The starting design is an antibody Fv of 223 residues, and it has no convincing modelled position on its target, a SWIB domain-containing protein from Rhodosorus marinus. Every structure here is computed, and every verdict on binding is a prediction from a modelled interface, not a measurement.

Target: MNSVLSKVSRVASPAYSGHVRNLARGADKSGSAFYKTYELKPEMASFLGQSSMTSQAALKALYDYINANGLRSGKTITCDSKLKAISGKTEMTPPDVMKMMWQNLVR

Starting design: VH: DVQLQESGPGLVKPSQSLSLTCSVTGYSITNNYDWNWIRQFPGNKLEWMGYISNKGKTDYNPSLKNRVSITRDTSKNQFFLKLNSVTAEDTARYYCTRSGFFPDYWGQGTLVTVSA VL: DIVMTQSQKFMSTSVGDRVSITCKASQNIFILLAWYQQKPGQSPKLLIYSASLRHTGVPDRFTGSGSGTDFTLTINNMKSEDLADYFCQQGYDNLSTFGAGTKLELK

This is the structural model for those sequences.
């Protein structure tokens, strides 16, 4: 049963409540792709507590988590165990966070 | 809510040092975020000068190199700018800011004029 | 240094118009771009971060778009309170740099 992806929110991470409709990915290079809704891959969905989000909301949630947990100094992000599990990295830059977000969307 | 306020002398003579204080209320400078100094020249150009992080790490604009230092007093929730060997080109409005990835809170700014 | 260029120093507009302010980076900064509004006698206020994310309290008539080197701030349904200077800032490098600003005027 795949209910974790579609319905169950995990409370172990900062989460945004509510349902977000799944939308096809916009393929252009503008910011309009941030207003489309994507399903999240299972590990990211568990981390953010939602099965789908706009990429804008997902990126904001990742940045909020990083700041709230004191993981950033300047532009260097030192991953905690949760971020390391998703990113596979011990350190990230802001471009790495964006890449991680996009890699964890179902497109 | 989070507020930042700059204070210090508005007039500094050439070759002296400019010293400013940022007083922060509503948030501890040791909690999270970077605590920056940014200046705005006549003609509106903005220049990032440097920061001190919540952990006390500093980084500076290379163009200011050995002239700039940023320190803090965590017991007073304040951080400080010192700019050495000033010239008329250092005349600007000086802002202190808080940033996660971008400055989200700015002080009102304080005008510093470098003149004989 | 990453040079941020706002080629339009002044723009004349009317209430109700759609206004677009451009910003160009000298190298790829991905989406790591912010927009600020500065009214006379005030400090800059963050409007848009990460190219397209509205800061808390920013009206939805402000939209940001772009990625890579070319970015646009769009004001739909221009209002008189939107008269201000607008600055872009890159957040890609620790050495943060700003555009020279675009002044929005009524005419």
């Amino acid at each position: 049963m795949n209910s974790v992806l579609s319905k169950v929110s995990r409370v172990a991470s900062p989460a945004y409540s509510g349902h977000v409709r799944n939308l096809a990915r916009g393929a252009d290079k503008s910011g309009s792709a941030f207003y489309k809704t994507y399903e999240l891959k299972p590990e990211m969905a568990s981390f953010l507590g939602q099965s789908s989000m706009t990429s804008q909301a997902a990126l904001k949630a990742l940045y909020d988590y990083i700041n709230a947990n004191g993981l950033r100094s300047g532009k260097t992000i030192t991953c905690d165990s949760k971020l390391k599990a998703i990113s596979g990295k011990t350190e990230m830059t802001p471009p790495d966070v964006m890449k991680m977000m996009w890699q964890n969307l179902v497109r | 809510d989070v507020q930042l306020q700059e204070s210090g002398p508005g007039l500094v003579k050439p070759s002296q040092s400019l010293s400013l204080t940022c007083s922060v209320t509503g948030y501890s400078i040791t909690n999270n975020y970077d605590w920056n100094w940014i200046r705005q020249f006549p003609g509106n150009k903005l220049e990032w000068m440097g920061y001190i992080s919540n952990k006390g790490k500093t980084d500076y604009n290379p163009s200011l190199k050995n002239r700039v230092s940023i320190t803090r007093d965590t017991s007073k929730n304040q951080f400080f700018l010192k700019l050495n060997s000033v010239t008329a080109e250092d005349t600007a409005r000086y802002y202190c800011t808080r940033s996660g990835f971008f400055p989200d809170y700015w002080g009102q700014g304080t005008l510093v004029t470098v003149s004989a | 240094d990453i040079v941020m260029t706002q080629s339009q120093k002044f723009m004349s507009t009317s209430v109700g118009d759609r206004v677009s302010i451009t910003c160009k980076a000298s190298q790829n900064i991905f989406i790591l771009l912010a927009w600020y509004q500065q009214k006379p006698g005030q400090s800059p206020k963050l409007l848009i971060y990460s190219a397209s994310l509205r800061h808390t309290g920013v009206p939805d008539r402000f939209t940001g778009s772009g990625s890579g080197t070319d970015f646009t701030l769009t004001i739909n349904n221009m209002k008189s309170e939107d008269l201000a200077d607008y600055f872009c800032q890159q957040g890609y490098d620790n050495l943060s740099t700003f555009g020279a600003g675009t002044k929005l005027e009524l005419k």

Binder residues are marked VH or VL and numbered sequentially along each chain, not by an antibody scheme. Unmarked residues belong to the target. Each variant is made from, and compared with, the best design so far, called the template.

Problem: VH S53D + VL L53I + VL S96D alters CDR-H2, CDR-L2 and CDR-L3, where the old contacts are unknown. Keep or toss, going by predicted binding?

Solution: Keep; predicted binding improves greatly, and a well-defined pose appears. VH D53 hydrogen-bonds to S73, VL I53 rests against helical Q56 and L59, and VL D96 forms a salt bridge with K75. Acidic side chains plausibly suit this polar, basic target loop, though no mutation can be credited alone. All three enter the template.

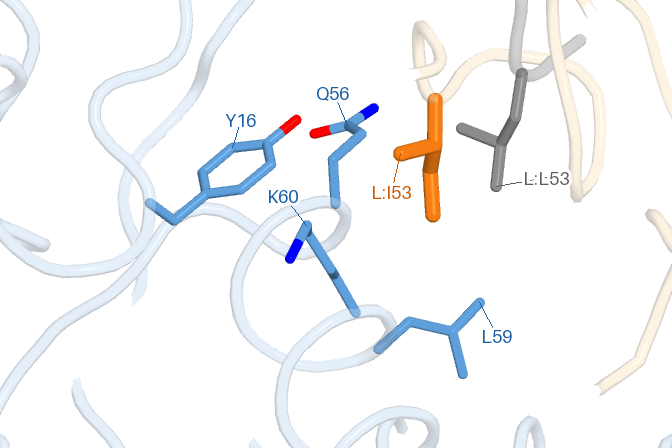
VL L53I beside target Q56, L59 and K60, with the old side chain gray, the new one orange and target residues blue. Each close-up shows one of several predicted models, with close polar atoms joined by dashes; the text follows the consensus of the predictions, so the two can differ.

Problem: In CDR-L1, VL I31 lies against M98. What's the likely effect of VL I31F?

Solution: Likely a large loss in binding. The phenylalanine reaches F34 as well as M98, but the pose shifts, VL Y49 and VL S50 lose Y63, and VL I53 loses L59. The rigid ring probably cannot fit without displacing its neighbours.

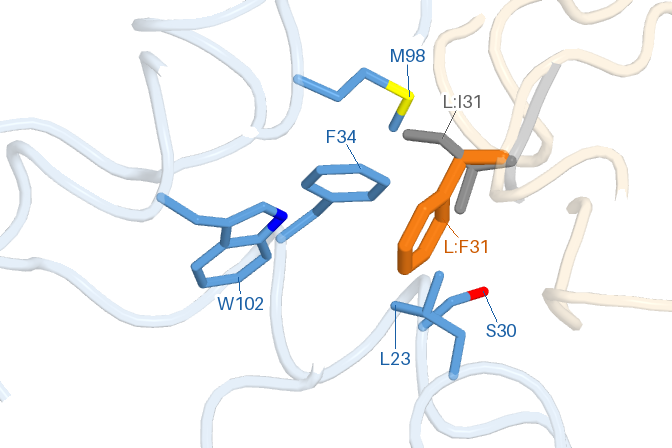
VL I31F near target F34, M98 and W102, with the old binder overlaid on the new pose.

Problem: VL I31 touches M98, while VL N94 in CDR-L3 lies against K75 and hydrogen-bonds to its backbone. Does VL I31M + VL N94D reduce predicted affinity?

Solution: No, it raises it, and both mutations join the template. VL M31 keeps M98, and in a shifted pose VL L32 gains that contact as VL F30 loses it. VL D94 only grazes K75. Flexible methionine may fit where a ring does not, and the added negative charge may suit the nearby lysine, but their shares cannot be separated.

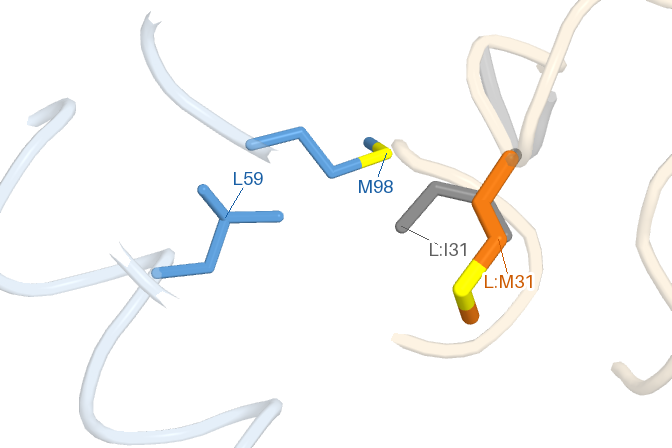
VL I31M with target L59 and M98.

Problem: VH F101 in CDR-H3 nestles among Y63, I66, N67, R72, I77 and P94, while VL G91 in CDR-L3 skims K75 and P94. Does VH F101M + VL G91Q strengthen or weaken the modelled complex?

Solution: It weakens it greatly. Methionine retains only Y63, R72 and P94, and glutamine adds no real contact. Hydrogen bonds from VH N32 to G70 and VL S50 to Y63 also go. A thin chain probably underfills the largely hydrophobic pocket that the ring occupies.

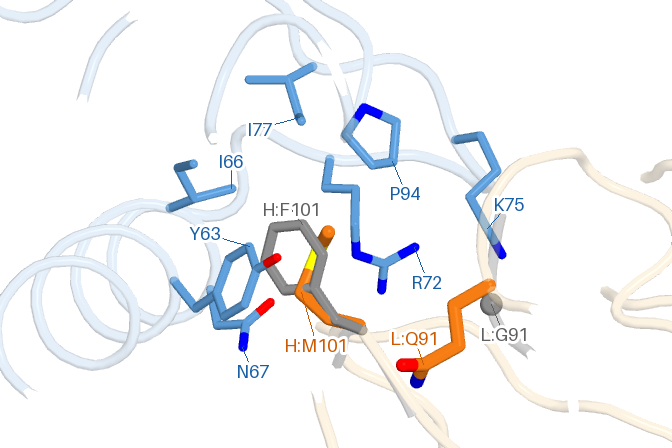
VH F101M + VL G91Q among target Y63, I66, N67, R72, K75, I77 and P94.

Problem: VH N32 in CDR-H1 hydrogen-bonds to the backbone of N67 and G70, and VL G91 sits at the edge of K75 and P94. Is VH N32F + VL G91V expected to keep, gain or lose binding?

Solution: It is likely to lose a great deal. Phenylalanine lies along N67, A68, N69 and G70 but cannot supply the hydrogen bonds that this helix end seems to favor. The valine hardly reaches K75, and it may contribute to the loss too.

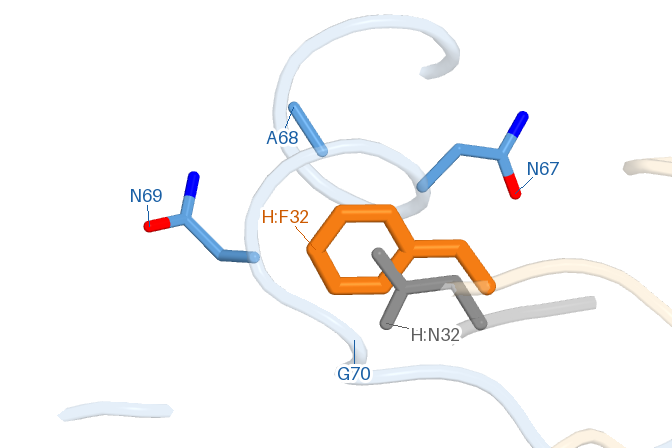
VH N32F beside target N67, A68, N69 and G70.

Problem: VH G100 in CDR-H3 bonds to R72 through its backbone, and VL F30 in CDR-L1 leans on K99. VH G100D + VL F30W: keep or toss?

Solution: Toss; predicted binding worsens sharply. The aspartate adds a hydrogen bond to N67 and the tryptophan adds M98, yet the pose moves, VH F101 loses I66 and N67, and VH N32 loses its bond to G70. The extra bulk may pry the binder from better contacts.

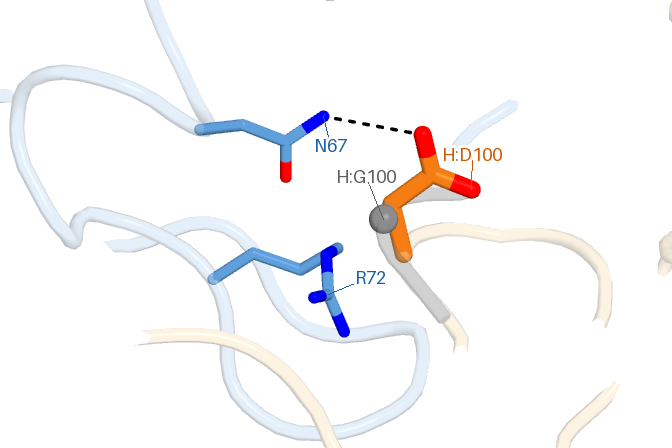
VH G100D with target N67 and R72.

Problem: VH G100 makes its backbone bond to R72, VL S52 in CDR-L2 hydrogen-bonds to Y35 and Q56, and VL D94 brushes K75. What's the likely effect of VH G100T + VL S52G + VL D94T?

Solution: Likely a loss in binding. VH T100 presses on N67 and R72 without the bond, VL G52 makes neither of the serine's bonds, and VL T94 stays marginal. As the pose shifts, VH D34 and VH Y51 also let go of G74. The missing hydrogen bonds probably outweigh the new packing.

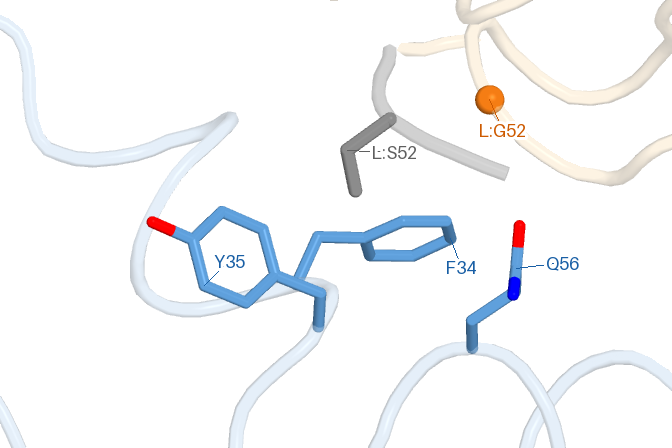
VL S52G near target F34, Y35 and Q56.

Problem: VH D34 in CDR-H1 forms a salt bridge with R72 and bonds to the G74 backbone. VL I53 touches Q56, L59 and K60, and VL D96 pairs with K75. Does VH D34L + VL I53L + VL D96L reduce predicted affinity?

Solution: Yes, drastically, and no reliable pose remains. Leucine cannot pair with a positive charge, so removing both salt bridges is the likeliest cause, although the reversion at VL 53 may also count.

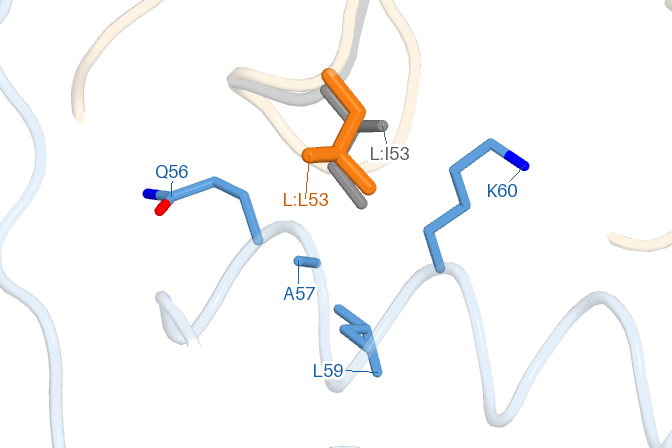
VL I53L near target Q56, L59 and K60, with the variant overlaid on the template's pose.

Problem: VH Y33 in CDR-H1 rests on N67, and VH F101 occupies the pocket between Y63 and P94. Does VH Y33T + VH F101Y strengthen or weaken the modelled complex?

Solution: It weakens it severely, leaving no trustworthy pose. The pocket may have no place for tyrosine's hydroxyl, or threonine may be too short to cover N67. The pair cannot tell us which.

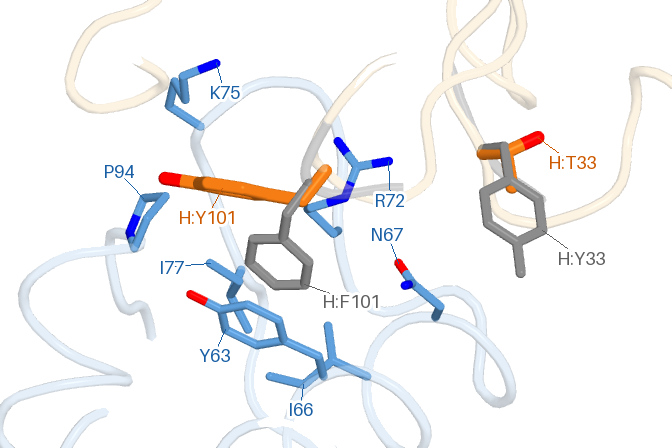
VH Y33T + VH F101Y near target Y63, N67, R72 and P94, with the variant overlaid on the template's pose.

Problem: VH N32 hydrogen-bonds to the backbone at N67 and G70. Should we expect VH N32R to keep, gain or lose binding?

Solution: It is likely to keep about the same binding, and the template stays unchanged. Arginine bonds to the backbone of N67 and A68 and lies against G70. Set beside the phenylalanine variant, this suggests that donating hydrogen bonds matters more here than size.

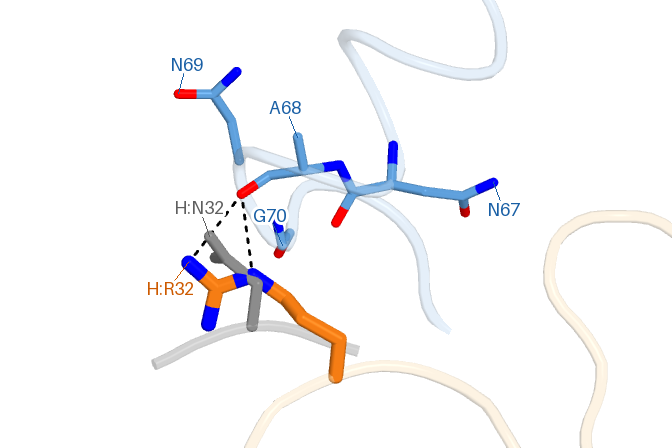
VH N32R beside target N67, A68, N69 and G70.

Problem: VH Y33 touches N67, VL F30 touches K99, and VL L32 in CDR-L1 covers P94, P95 and M98. Keep or toss VH Y33Q + VL F30S + VL L32Y?

Solution: Toss; predicted binding falls steeply, and the binder cannot be placed with confidence. Two aromatic contacts are removed while a larger, more polar residue faces the proline and methionine patch. Any of these could be responsible.

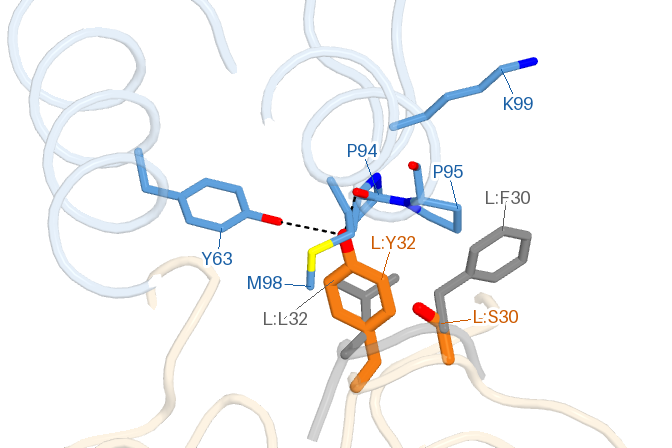
VL F30S + VL L32Y with target P94, P95, M98 and K99.

Problem: VH F101 fills its pocket, whose wall includes Y63, and VL S50 in CDR-L2 hydrogen-bonds to that same tyrosine. What's the likely effect of VH F101W + VL S50W?

Solution: Likely a loss in binding. VH W101 keeps the pocket contacts and adds a bond to the Y63 backbone, while VL W50 trades a hydrogen bond for packing. The pose shifts, separating VL Y49 from Y63 and VL I53 from L59. Two tryptophans may crowd this helix.

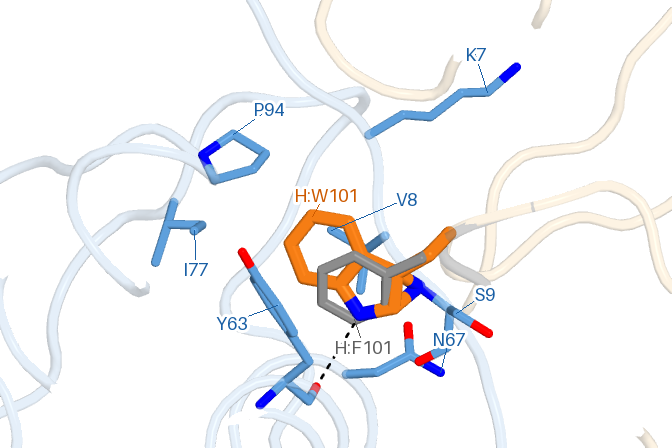
VH F101W near target Y63, N67, I77 and P94, with the old binder overlaid on the new pose.

Problem: VH D34 holds R72 and the G74 backbone, whereas VL D94 is only just in reach of K75. Does VH D34Q + VL D94S reduce predicted affinity?

Solution: Yes, by a wide margin, and the pose becomes uncertain. Glutamine can hydrogen-bond but cannot form a salt bridge. Since VL D94 makes so little contact, the lost charge at VH 34 is the stronger suspect.

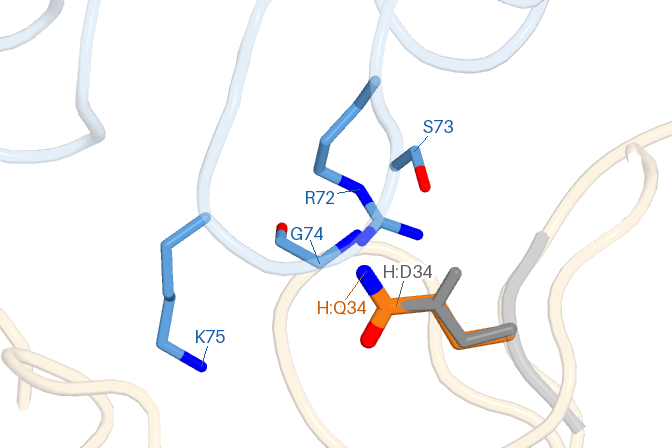
VH D34Q near target R72, S73, G74 and K75, with the variant overlaid on the template's pose.

Problem: In CDR-H2, VH Y51 lies on G74 and VH D53 bonds to S73, while VH F101 sits in its pocket. Does VH Y51H + VH D53Y + VH F101I strengthen or weaken the modelled complex?

Solution: It weakens it greatly, and no dependable pose emerges. Changing two contacts with the target loop while shrinking the pocket residue probably removes too much support at once.

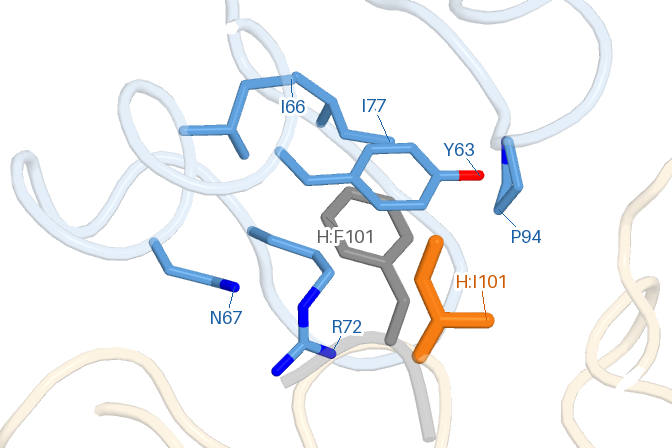
VH F101I near target Y63, I66, R72, I77 and P94, with the variant overlaid on the template's pose.

Problem: VH G100 touches R72 through a backbone hydrogen bond. Is VH G100A expected to keep, gain or lose binding?

Solution: It is likely to lose heavily. The bond to R72 survives, and only the bond from VH N32 to G70 disappears, so the contacts hardly explain the drop. CDR-H3 may need glycine's small size or backbone freedom, which would also fit the aspartate and threonine variants.

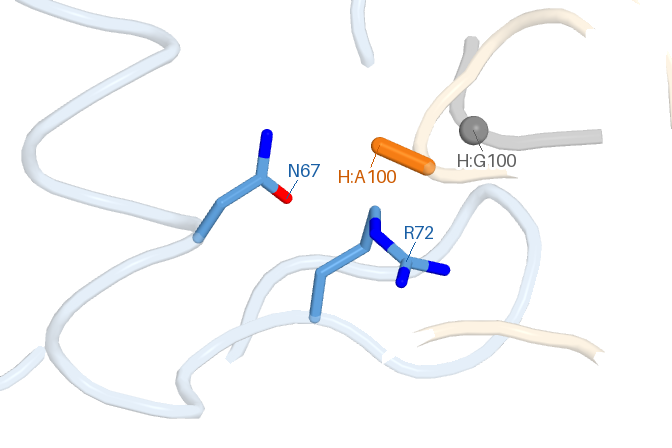
VH G100A with target N67 and R72.

Problem: VL F30 rests against K99. VL F30L: keep or toss?

Solution: Keep; predicted binding improves, and this becomes the template. Leucine touches P95 as well as K99, and the VL D93 backbone gains a hydrogen bond to K75. A compact hydrophobic side chain seems to fit this helix better than a ring, while offering packing that serine would lack.

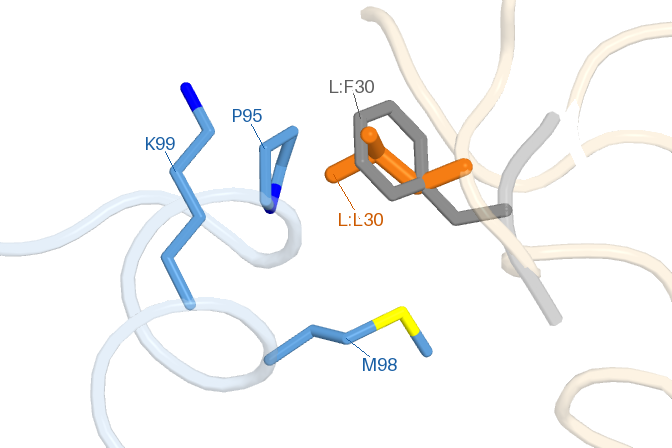
VL F30L beside target P95, M98 and K99.

Problem: VH G100 and VL D93 in CDR-L3 make backbone bonds to R72 and K75 respectively, and VH F101 fills the pocket. What's the likely effect of VH G100N + VH F101L + VL D93S?

Solution: Likely a large loss in binding. VH N100 bonds to R72 and VL S93 keeps the bond to K75, but VH L101 loses I66, N67 and I77 while picking up K75. The pose shifts, and VH N32 loses its bonds to N67 and A68. The altered CDR-H3 probably seats poorly.

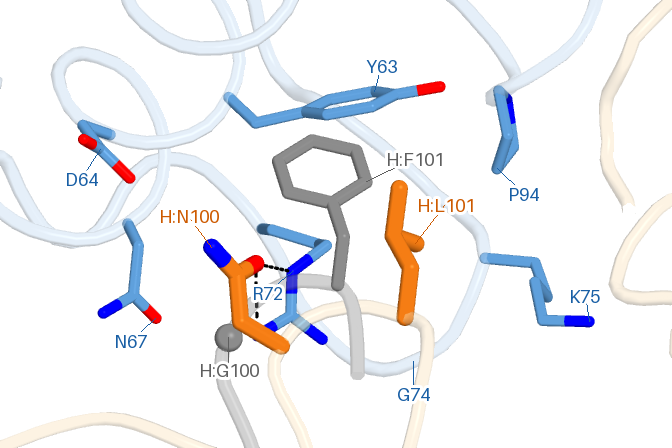
VH G100N + VH F101L among target Y63, N67, R72, K75 and P94.

The best design overall carries VH S53D + VL F30L + VL I31M + VL L53I + VL N94D + VL S96D. It has a confidently modelled interface and is predicted to bind far better than the start.

Final design: VH: DVQLQESGPGLVKPSQSLSLTCSVTGYSITNNYDWNWIRQFPGNKLEWMGYIDNKGKTDYNPSLKNRVSITRDTSKNQFFLKLNSVTAEDTARYYCTRSGFFPDYWGQGTLVTVSA VL: DIVMTQSQKFMSTSVGDRVSITCKASQNILMLLAWYQQKPGQSPKLLIYSASIRHTGVPDRFTGSGSGTDFTLTINNMKSEDLADYFCQQGYDDLDTFGAGTKLELK

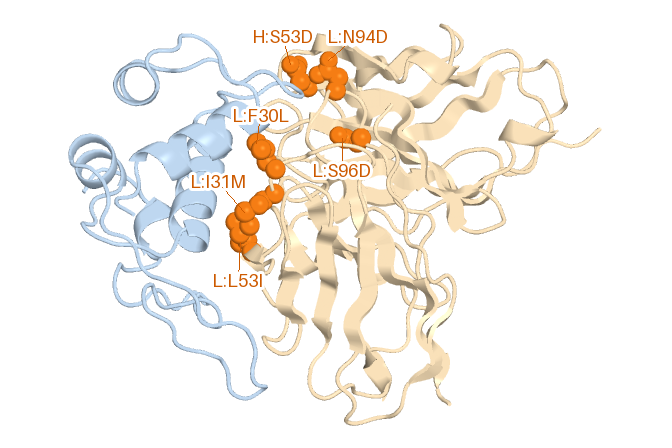
The whole final complex, with the target pale blue, the binder pale orange and side chains that differ from the start as orange spheres.

Against this target, the predictions favor acidic residues facing the loop from R72 to K75: VH D34 for R72, VH D53 for S73 and VL D96 for K75, with VH Y51 covering G74. In the neighbouring pocket they favor phenylalanine at VH 101, preceded by glycine. Every variant replacing either one fares worse, though only the glycine is tested alone.

Along the helix from Q56 to N69, they favor a hydrogen-bond donor at VH 32, either asparagine or arginine, with VH Y33 on N67, small polar serines at VL 50 and VL 52, and isoleucine at VL 53. The patch of P94, P95, M98 and K99 is best served by nonaromatic hydrophobic side chains: VL L30, VL M31 and VL L32.

The predictions argue against removing the salt bridges, giving VH 100 a side chain or putting a ring at VL 31, and more tentatively against enlarging VL G91. Extra contacts from a bigger residue are no reason to keep it when they come at the cost of the fit elsewhere.